The target is an HK97 gp10 family phage protein from Sphingomonadaceae.

Target sequence: MARIRGAKEHAARLRRLTSPEAANVLTQALFTVGQNVQTDAQTSITTGAVSGNSHKPSAPGTPPNNDSGTLANNIETIIAGPLHVQVTSNAPYAAIQEFGGTINHPGGTAYFIGDGGLAVFVPDSSILSTYLPRTKPHTITLPERPYMRPAVAKNRKPGIELVRKAVNKLLSGTK

Starting minibinder sequence: MKEKKEDIEKFINEEGLREIVEKFLEEQLDKYKEKKKAPKLTVEMNLGEDLEKFIEELIKLLE

Here is the predicted structure of the unmutated complex.
């Protein structure tokens, strides 16, 4: 059986990729990619919030005034373990904002019909709420408003390049 | 010297080994997953599950 020339040298270079130092270097590269995704997701959210001189109302069927500051402030990048990074959006409705979907609204809000036939909602703290009809349970269907998927897509190629650069450094044996 | 497929030739030279490892890492990054979990949304980038196994298999071919 013919031996591959330089096999011990190649094996030693490959073993550098499994070293604790290499794991740390590659994890930091992944963390940088994750931070770039986080930044772009946050920018997408906050740009939408300030893009209109009069902020466009939420699309029909969305809750009024999605708090874009809460959504953006609750995106984080964490190291979940060696070679493992997560970008997580932790705000209420994070997933439903991204993909849309159906929310079951429990109802129970007091209201009356005002002038013009429009519902006027009354808080439970008002004594009037005791004497008023209440909304019934119903579903709310929301359109998608993606912020994470576009950030991931934008960072796919730059992220691969960051990791590739780190791998090349490790394989070349530079400090 | 055994005749080997073109992929094996890339495996035994320095540039080929680099390209194979880079291609593997690129494939792992291309497959990172969005996890849909209400109310949270998580994007995972995990190279650790397969990298060590892949590197060990390459080393076995050298040894």
């Amino acid at each position: 059986m013919a031996r591959i020339r330089g096999a011990k040298e190649h094996a030693a270079r490959l073993r550098r990729l499994t070293s604790p130092e290499a794991a740390n270097v590659l994890t930091q590269a992944l963390f940088t990619v994750g931070q770039n995704v986080q930044t772009d997701a946050q920018t997408s959210i906050t740009t939408g919030a300030v893009s209109g001189n009069s902020h466009k109302p939420s699309a029909p069927g969305t809750p009024p005034n999605n708090d874009s500051g809460t959504l953006a402030n609750n995106i984080e990048t964490i190291i979940a373990g060696p070679l493992h990074v997560q970008v997580t959006s932790n705000a209420p409705y994070a997933a439903i904002q991204e993909f849309g979907g159906t929310i079951n609204h429990p109802g129970g809000t007091a209201y009356f019909i005002g002038d013009g036939g429009l519902a006027v909602f009354v808080p439970d703290s008002s004594i009037l709420s005791t004497y008023l009809p209440r909304t019934k349970p119903h579903t709310i269907t929301l359109p998608e408003r993606p912020y994470m998927r576009p950030a991931v897509a934008k960072n796919r190629k730059p992220g691969i390049e960051l990791v590739r650069k780190a791998v090349n450094k490790l394989l070349s044996g530079t400090k | 010297m055994k005749e080997k497929k073109e992929d094996i030739e890339k495996f035994i030279n320095e540039e080929g080994l680099r390209e194979i490892v880079e291609k593997f890492l690129e494939e792992q990054l291309d497959k990172y997953k969005e996890k849909k979990k209400a109310p949270k949304l998580t994007v995972e980038m995990n190279l650790g599950e397969d990298l060590e196994k892949f590197i060990e298999e390459l080393i076995k071919l050298l040894e």

All structures and effects on binding described here come from computed models of the complex, and none has been measured.

## Mutant 1: M45→I

Consider M45→I, in the binder's second strand. It is predicted to leave binding about the same. Neither version settles into a reliable position on the target, so the comparison says little about which side chain suits this site. The starting design is kept.

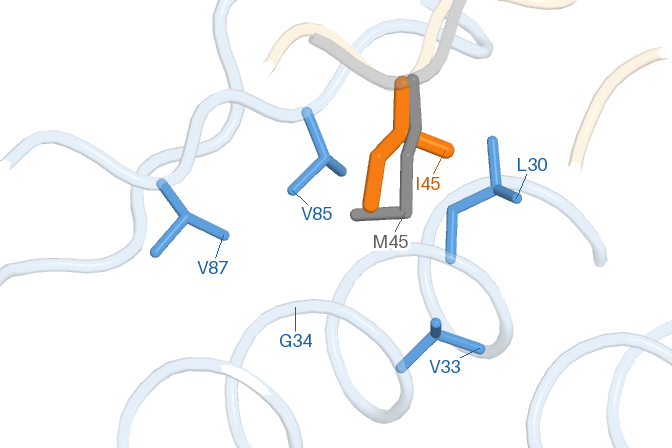
M45→I near target L30, V33 and V85, with the old side chain in gray, the new one in orange and target residues in blue. The close-ups each come from a single predicted structure, whose polar contacts are dashed; some don't hold up in repeat predictions, and the text doesn't count them.

## Mutant 2: L29→F, K36→R and E52→K

When L29→F, K36→R and E52→K are applied, binding should strengthen greatly. The binder now takes up a defined position. F29, in its second helix, lies against target V33, R156, G159, I160 and V163, where the absence of a side chain at G159 plausibly leaves room for a ring. R36, in the first strand, rests on target A95 and F99, while K52, in the third helix, only grazes target T18.

The contacts suggest F29 as the main contributor, but this mutant cannot separate the edits. All are carried forward.

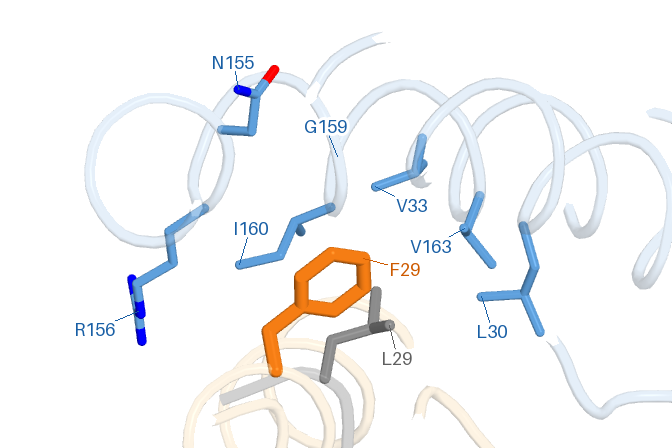
L29→F among target V33, R156, G159, I160 and V163.

## Mutant 3: P39→E

The P39→E mutant shows better predicted binding. This loop residue, just before the binder's second strand, makes backbone hydrogen bonds with target A94 and A95 both before and after the edit. Elsewhere a few contacts disappear, including that of binder L47 with target L30. The contacts therefore do not explain the gain, although removing the proline ring may let the loop settle more comfortably. E39 joins the best design so far.

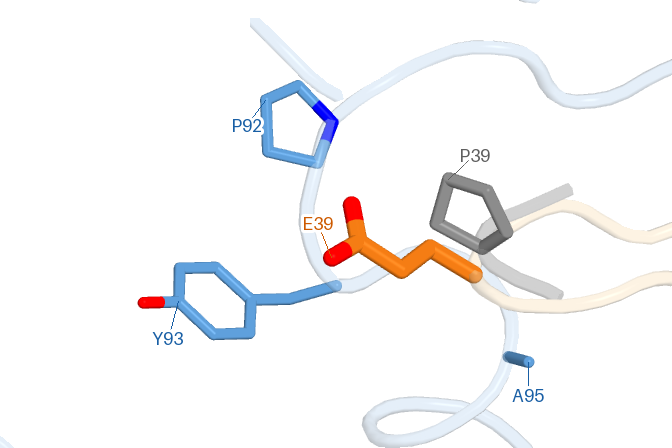
P39→E beside target P92, Y93 and A95.

## Mutant 4: M45→I and I59→L

Consider M45→I together with I59→L. The pair is predicted to hurt binding badly. M45 reaches target L30, V33 and V85, whereas I45 keeps only the backbone hydrogen bond to V85. In the third helix, L59 meets target A11, L14 and R15 just as I59 does. The shorter, branched side chain at 45 is thus the likelier cause, a cost that the unplaced binder of mutant 1 could not have revealed. Neither edit is kept.

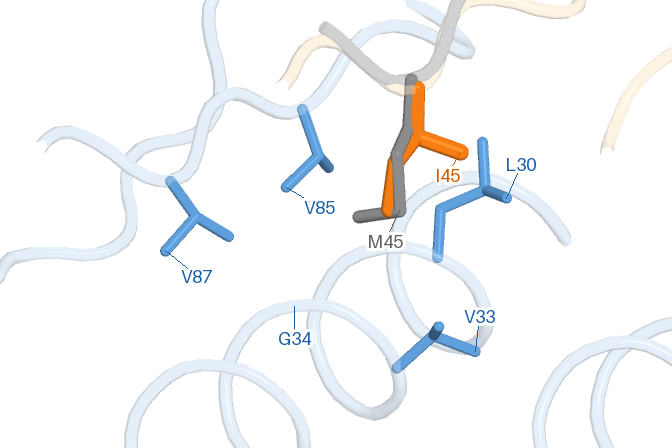
M45→I beside target L30, V33, V85 and V87.

## Mutant 5: E34→K and L47→I

When E34→K and L47→I are applied, binding should weaken sharply. Binder E34, in a loop, lies against target F99 and M148 and forms a salt bridge with R149, though it also sits near the like-charged E98. K34 makes no lasting contact, perhaps because R149 repels it. At the start of the third helix, I47 keeps the backbone bond to target L83 and adds side-chain contact with L30 and L83. The visible loss is at 34, and both edits are discarded.

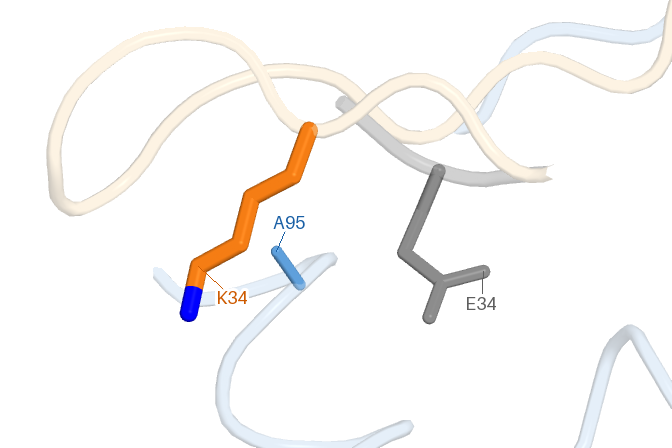
E34→K near target A95, with the old binder laid onto the new pose.

## Mutant 6: F29→I, E34→K and L41→G

The mutant combining F29→I, E34→K and L41→G shows far poorer predicted binding. The model can no longer place the binder reliably. The edits remove the ring at 29, reverse the charge facing target R149, and strip the second strand of a leucine that touches target E98, F99 and Y147. Glycine may also loosen that strand's backbone pairing with target S89. Any of these could contribute, and none is kept.

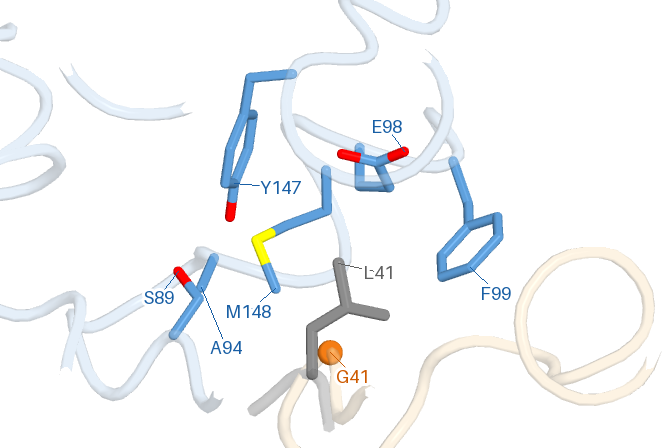
L41→G beside target S89, E98, F99 and Y147.

## Mutant 7: K5→E and V21→H

Consider K5→E with V21→H. Together they are predicted to hurt binding severely, and the binder again loses its defined position. K5, in the first helix, has no persistent target contact, while V21, in the second, rests against target V167. A larger, polar histidine probably fits that hydrophobic contact poorly, although an indirect effect of the charge reversal cannot be excluded. Both edits are dropped.

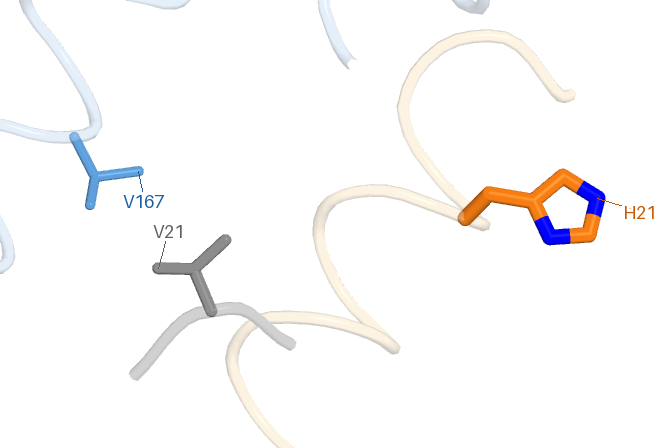
V21→H beside target V167, with the mutant laid onto the earlier design's pose.

## Mutant 8: F29→Y and L62→K

When F29→Y and L62→K are applied, binding should weaken greatly. Y29 hydrogen-bonds to the backbone of target V152 and N155 and still touches R156 and I160, but it leaves V33, G159 and V163. The hydroxyl seems to draw the ring out of its hydrophobic seat. Near the end of the third helix, L62 lies on target H10 and A11, whereas K62 only brushes A7 and H10. Each edit gives up nonpolar contact, and neither is retained.

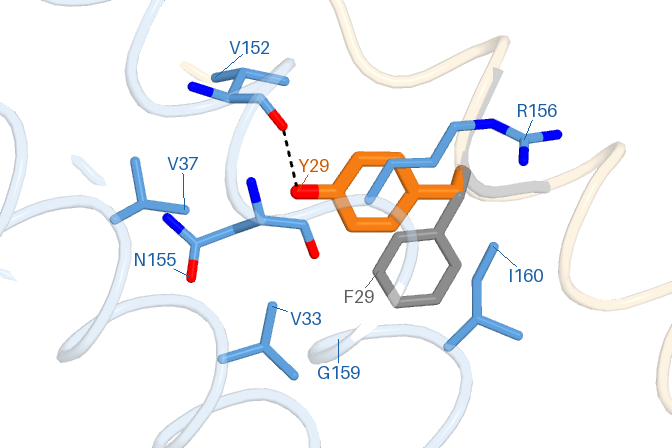
F29→Y among target V33, V152, N155, R156 and I160.

## Mutant 9: F29→Y and E44→A

The mutant with F29→Y and E44→A shows poorer predicted binding. Y29 makes the same exchange of contacts as before. In the second strand, E44 hydrogen-bonds to target H84 and Q86, which alanine's methyl group cannot do. The decline is smaller than in mutant 8, hinting that L62→K costs more than E44→A, although tyrosine is never tested alone. The best design so far stands.

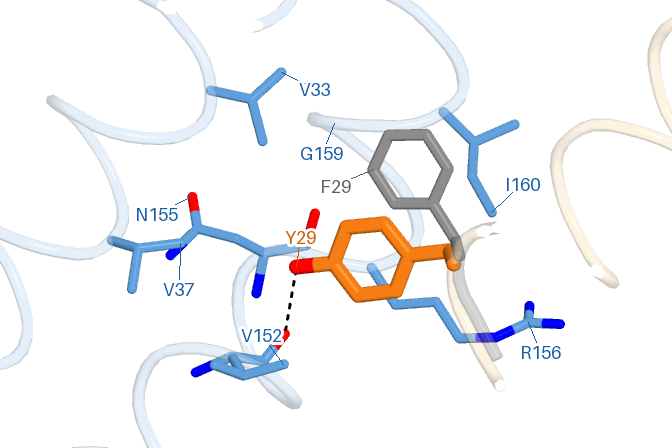
F29→Y with target V152, N155, R156, G159 and I160.

## Mutant 10: E14→P

Consider E14→P, at the start of the binder's second helix. It is predicted to hurt binding badly. E14 has no stable target contact, and P14 gains one with target L171. Farther along the helix, however, binder L25 loses target R164, and F29 loses target V33 and G159. Proline's constrained backbone may shift the helix, trading a peripheral contact for more central ones. The edit is rejected.

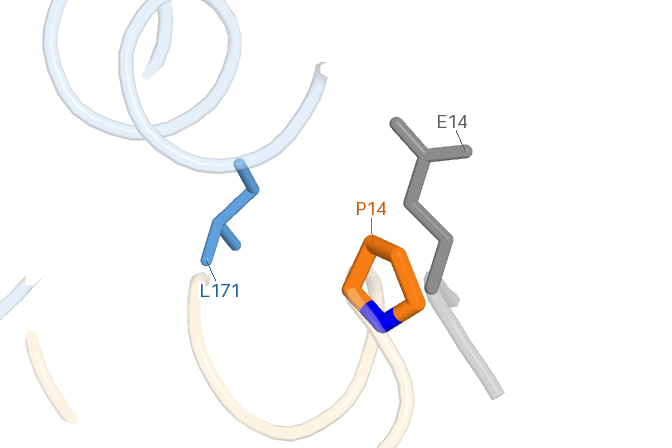
E14→P near target L171, with the old binder laid onto the new pose.

## Mutant 11: F29→I

When F29→I is applied alone, binding should weaken sharply. I29 still meets target I160 and V163 but no longer reaches V33, R156 or G159. On the same helix, binder V21 and L25 lose target V167 and R164, respectively. This isolated edit indicates that hydrophobicity is not enough here: the length and flat face of phenylalanine appear necessary to span the site. F29 stays.

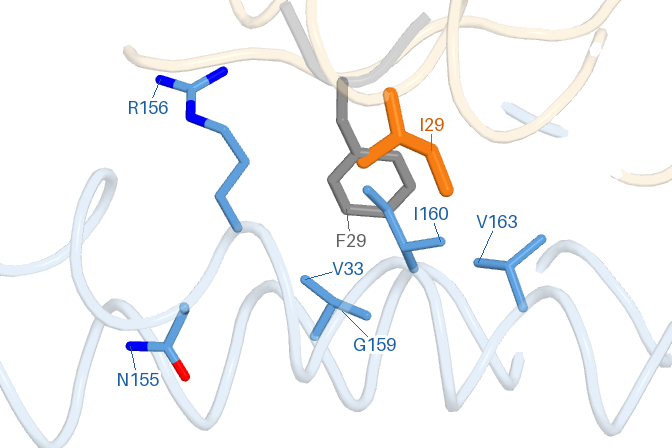
F29→I among target V33, R156, G159, I160 and V163.

## Mutant 12: L25→W, D30→N and L51→Q

The mutant carrying L25→W, D30→N and L51→Q shows far poorer predicted binding. In the second helix, W25 keeps target V163 and exchanges R164 for L26 and V167, while binder F29 loses V163, possibly through crowding. N30 reduces a salt bridge with target R156 to a hydrogen bond. In the third helix, Q51 replaces faint nonpolar contacts with a hydrogen bond to the backbone of target L17. The loss cannot be assigned to one edit, and all are dropped.

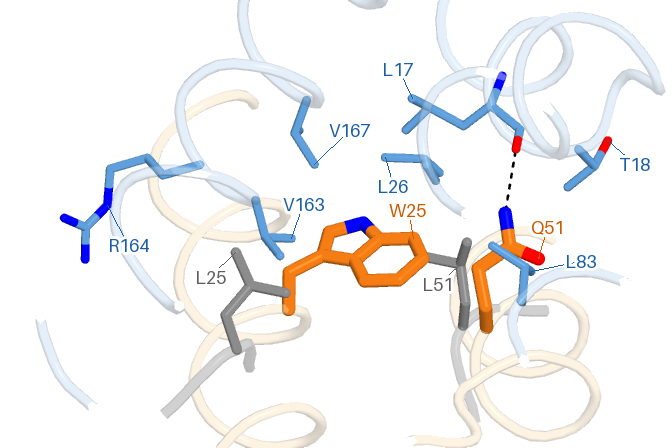
L25→W and L51→Q near target L17, L26, V163, R164 and V167.

## Mutant 13: I12→Q and L41→W

Consider I12→Q with L41→W. They are predicted to hurt binding severely, leaving the binder without a dependable position. Glutamine makes the first-helix residue that rests on target H10 polar, and tryptophan may be too bulky for the space L41 occupies beside target E98, F99 and Y147. Both replacements of L41 accompany a loss of placement, but neither is tested alone. These edits are discarded.

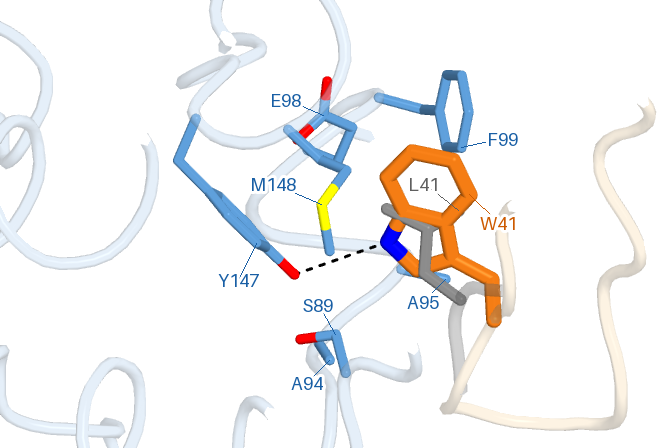
L41→W beside target S89, E98, F99 and Y147.

## Mutant 14: Y32→F and M45→F

When Y32→F and M45→F are applied, binding should weaken. In the loop after the second helix, Y32 hardly meets the target, whereas F32 settles against target M148, R149 and V152. F45 keeps its backbone bond and its contact with target V33 and gains V37, but its side chain leaves L30 and V85. Binder F29 also loses target G159 and I160, suggesting that the new rings are accommodated at its expense. Neither edit is kept.

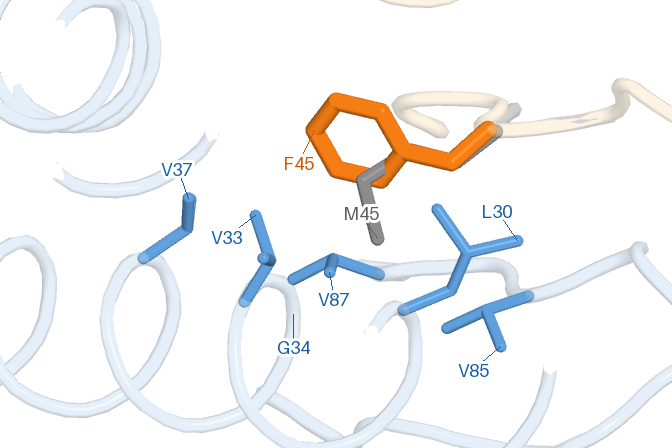
M45→F among target L30, V33, V37 and V85.

## Mutant 15: E34→I and E39→D

The mutant with E34→I and E39→D shows better predicted binding. I34 gives up the salt bridge to target R149, but it removes the like charge near E98 and lies against E98, F99, M148 and R149. A neutral, hydrophobic residue may suit this mixed-charge patch better than either glutamate or lysine. D39 preserves the backbone bonds to target A94 and A95, and binder L41 and L47 gain contact with target A94 and L30, respectively.

The clearer change is at 34, though the edits are not tested separately. Both enter the best design so far.

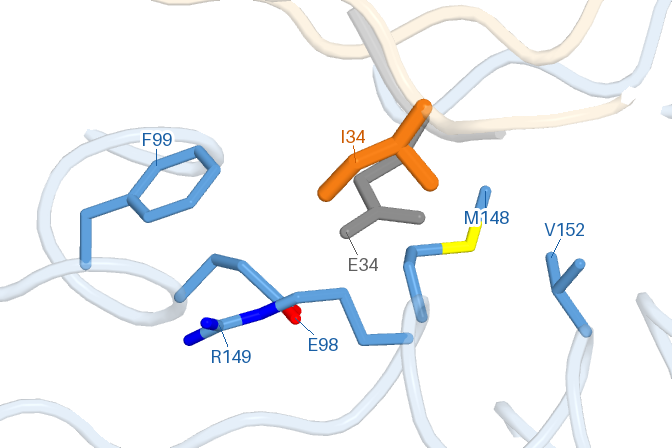
E34→I among target E98, F99, M148 and R149.

## Mutant 16: N13→S, M45→I and G48→L

Consider N13→S, M45→I and G48→L. The combination is predicted to hurt binding badly. Loop residue 13 makes no sustained target contact in either form, and L48, in the third helix, improves on glycine's faint contact with target L83. I45 keeps the backbone bond to target V85, but its side chain exchanges V33 and V85 for L30, while binder F29 loses target R156. The echo of mutant 4 points to I45 without proving it responsible. None of the edits is kept.

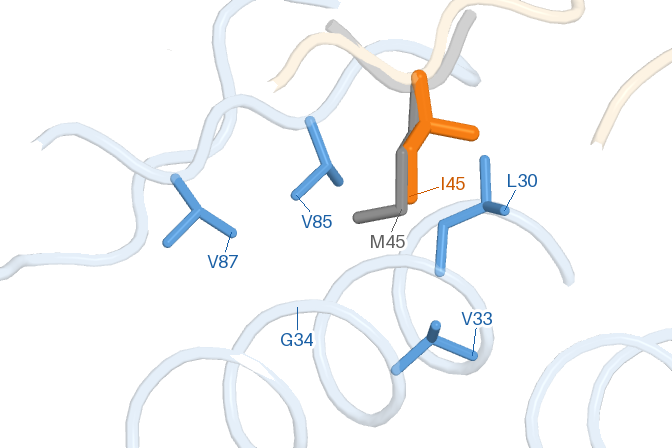
M45→I near target L30, V33, G34 and V85.

## What the predictions favor

The best design overall is mutant 15, which differs from the start by L29→F, E34→I, K36→R, P39→D and E52→K. It has a confidently modelled interface and far better predicted binding than the start.

Final sequence: MKEKKEDIEKFINEEGLREIVEKFLEEQFDKYKIKRKADKLTVEMNLGEDLKKFIEELIKLLE

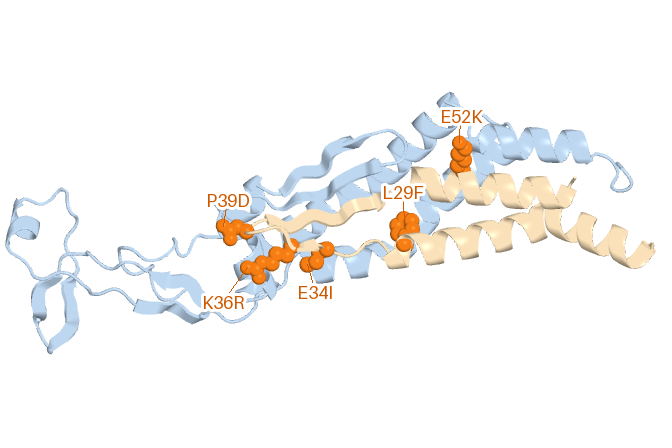
The final complex, with the target in pale blue, the binder in pale orange and side chains that differ from the start as orange spheres.

The predictions favor a binder that pairs a strand with the target and sets hydrophobic side chains against the surrounding helices. Binder residues 41, 43 and 45 make backbone bonds with target S89, V87 and V85, flanked by those of residues 39 and 47. Along this stretch, the models prefer an acidic residue to proline at 39, a medium-sized leucine at 41, a hydrogen-bonding glutamate at 44, and a long, flexible methionine at 45.

The best-supported side-chain preference is phenylalanine at binder position 29, spanning target V33, R156, G159, I160 and V163. Binder V21 and L25 extend that nonpolar surface, and D30 pairs with target R156. Isoleucine appears to suit position 34, between target E98 and R149, while binder I12, I55, I59 and L62 cover the target's N-terminal helix.

The clearest edits to avoid are isoleucine at 29 and proline at 14, each predicted to be costly alone. Evidence from combined edits also argues against tyrosine at 29, lysine at 34, glycine or tryptophan at 41, isoleucine or phenylalanine at 45, and polar residues at 12, 21 or 62. Across these mutants, new contacts seldom improve predicted binding when they come at the expense of the fit around F29 or M45.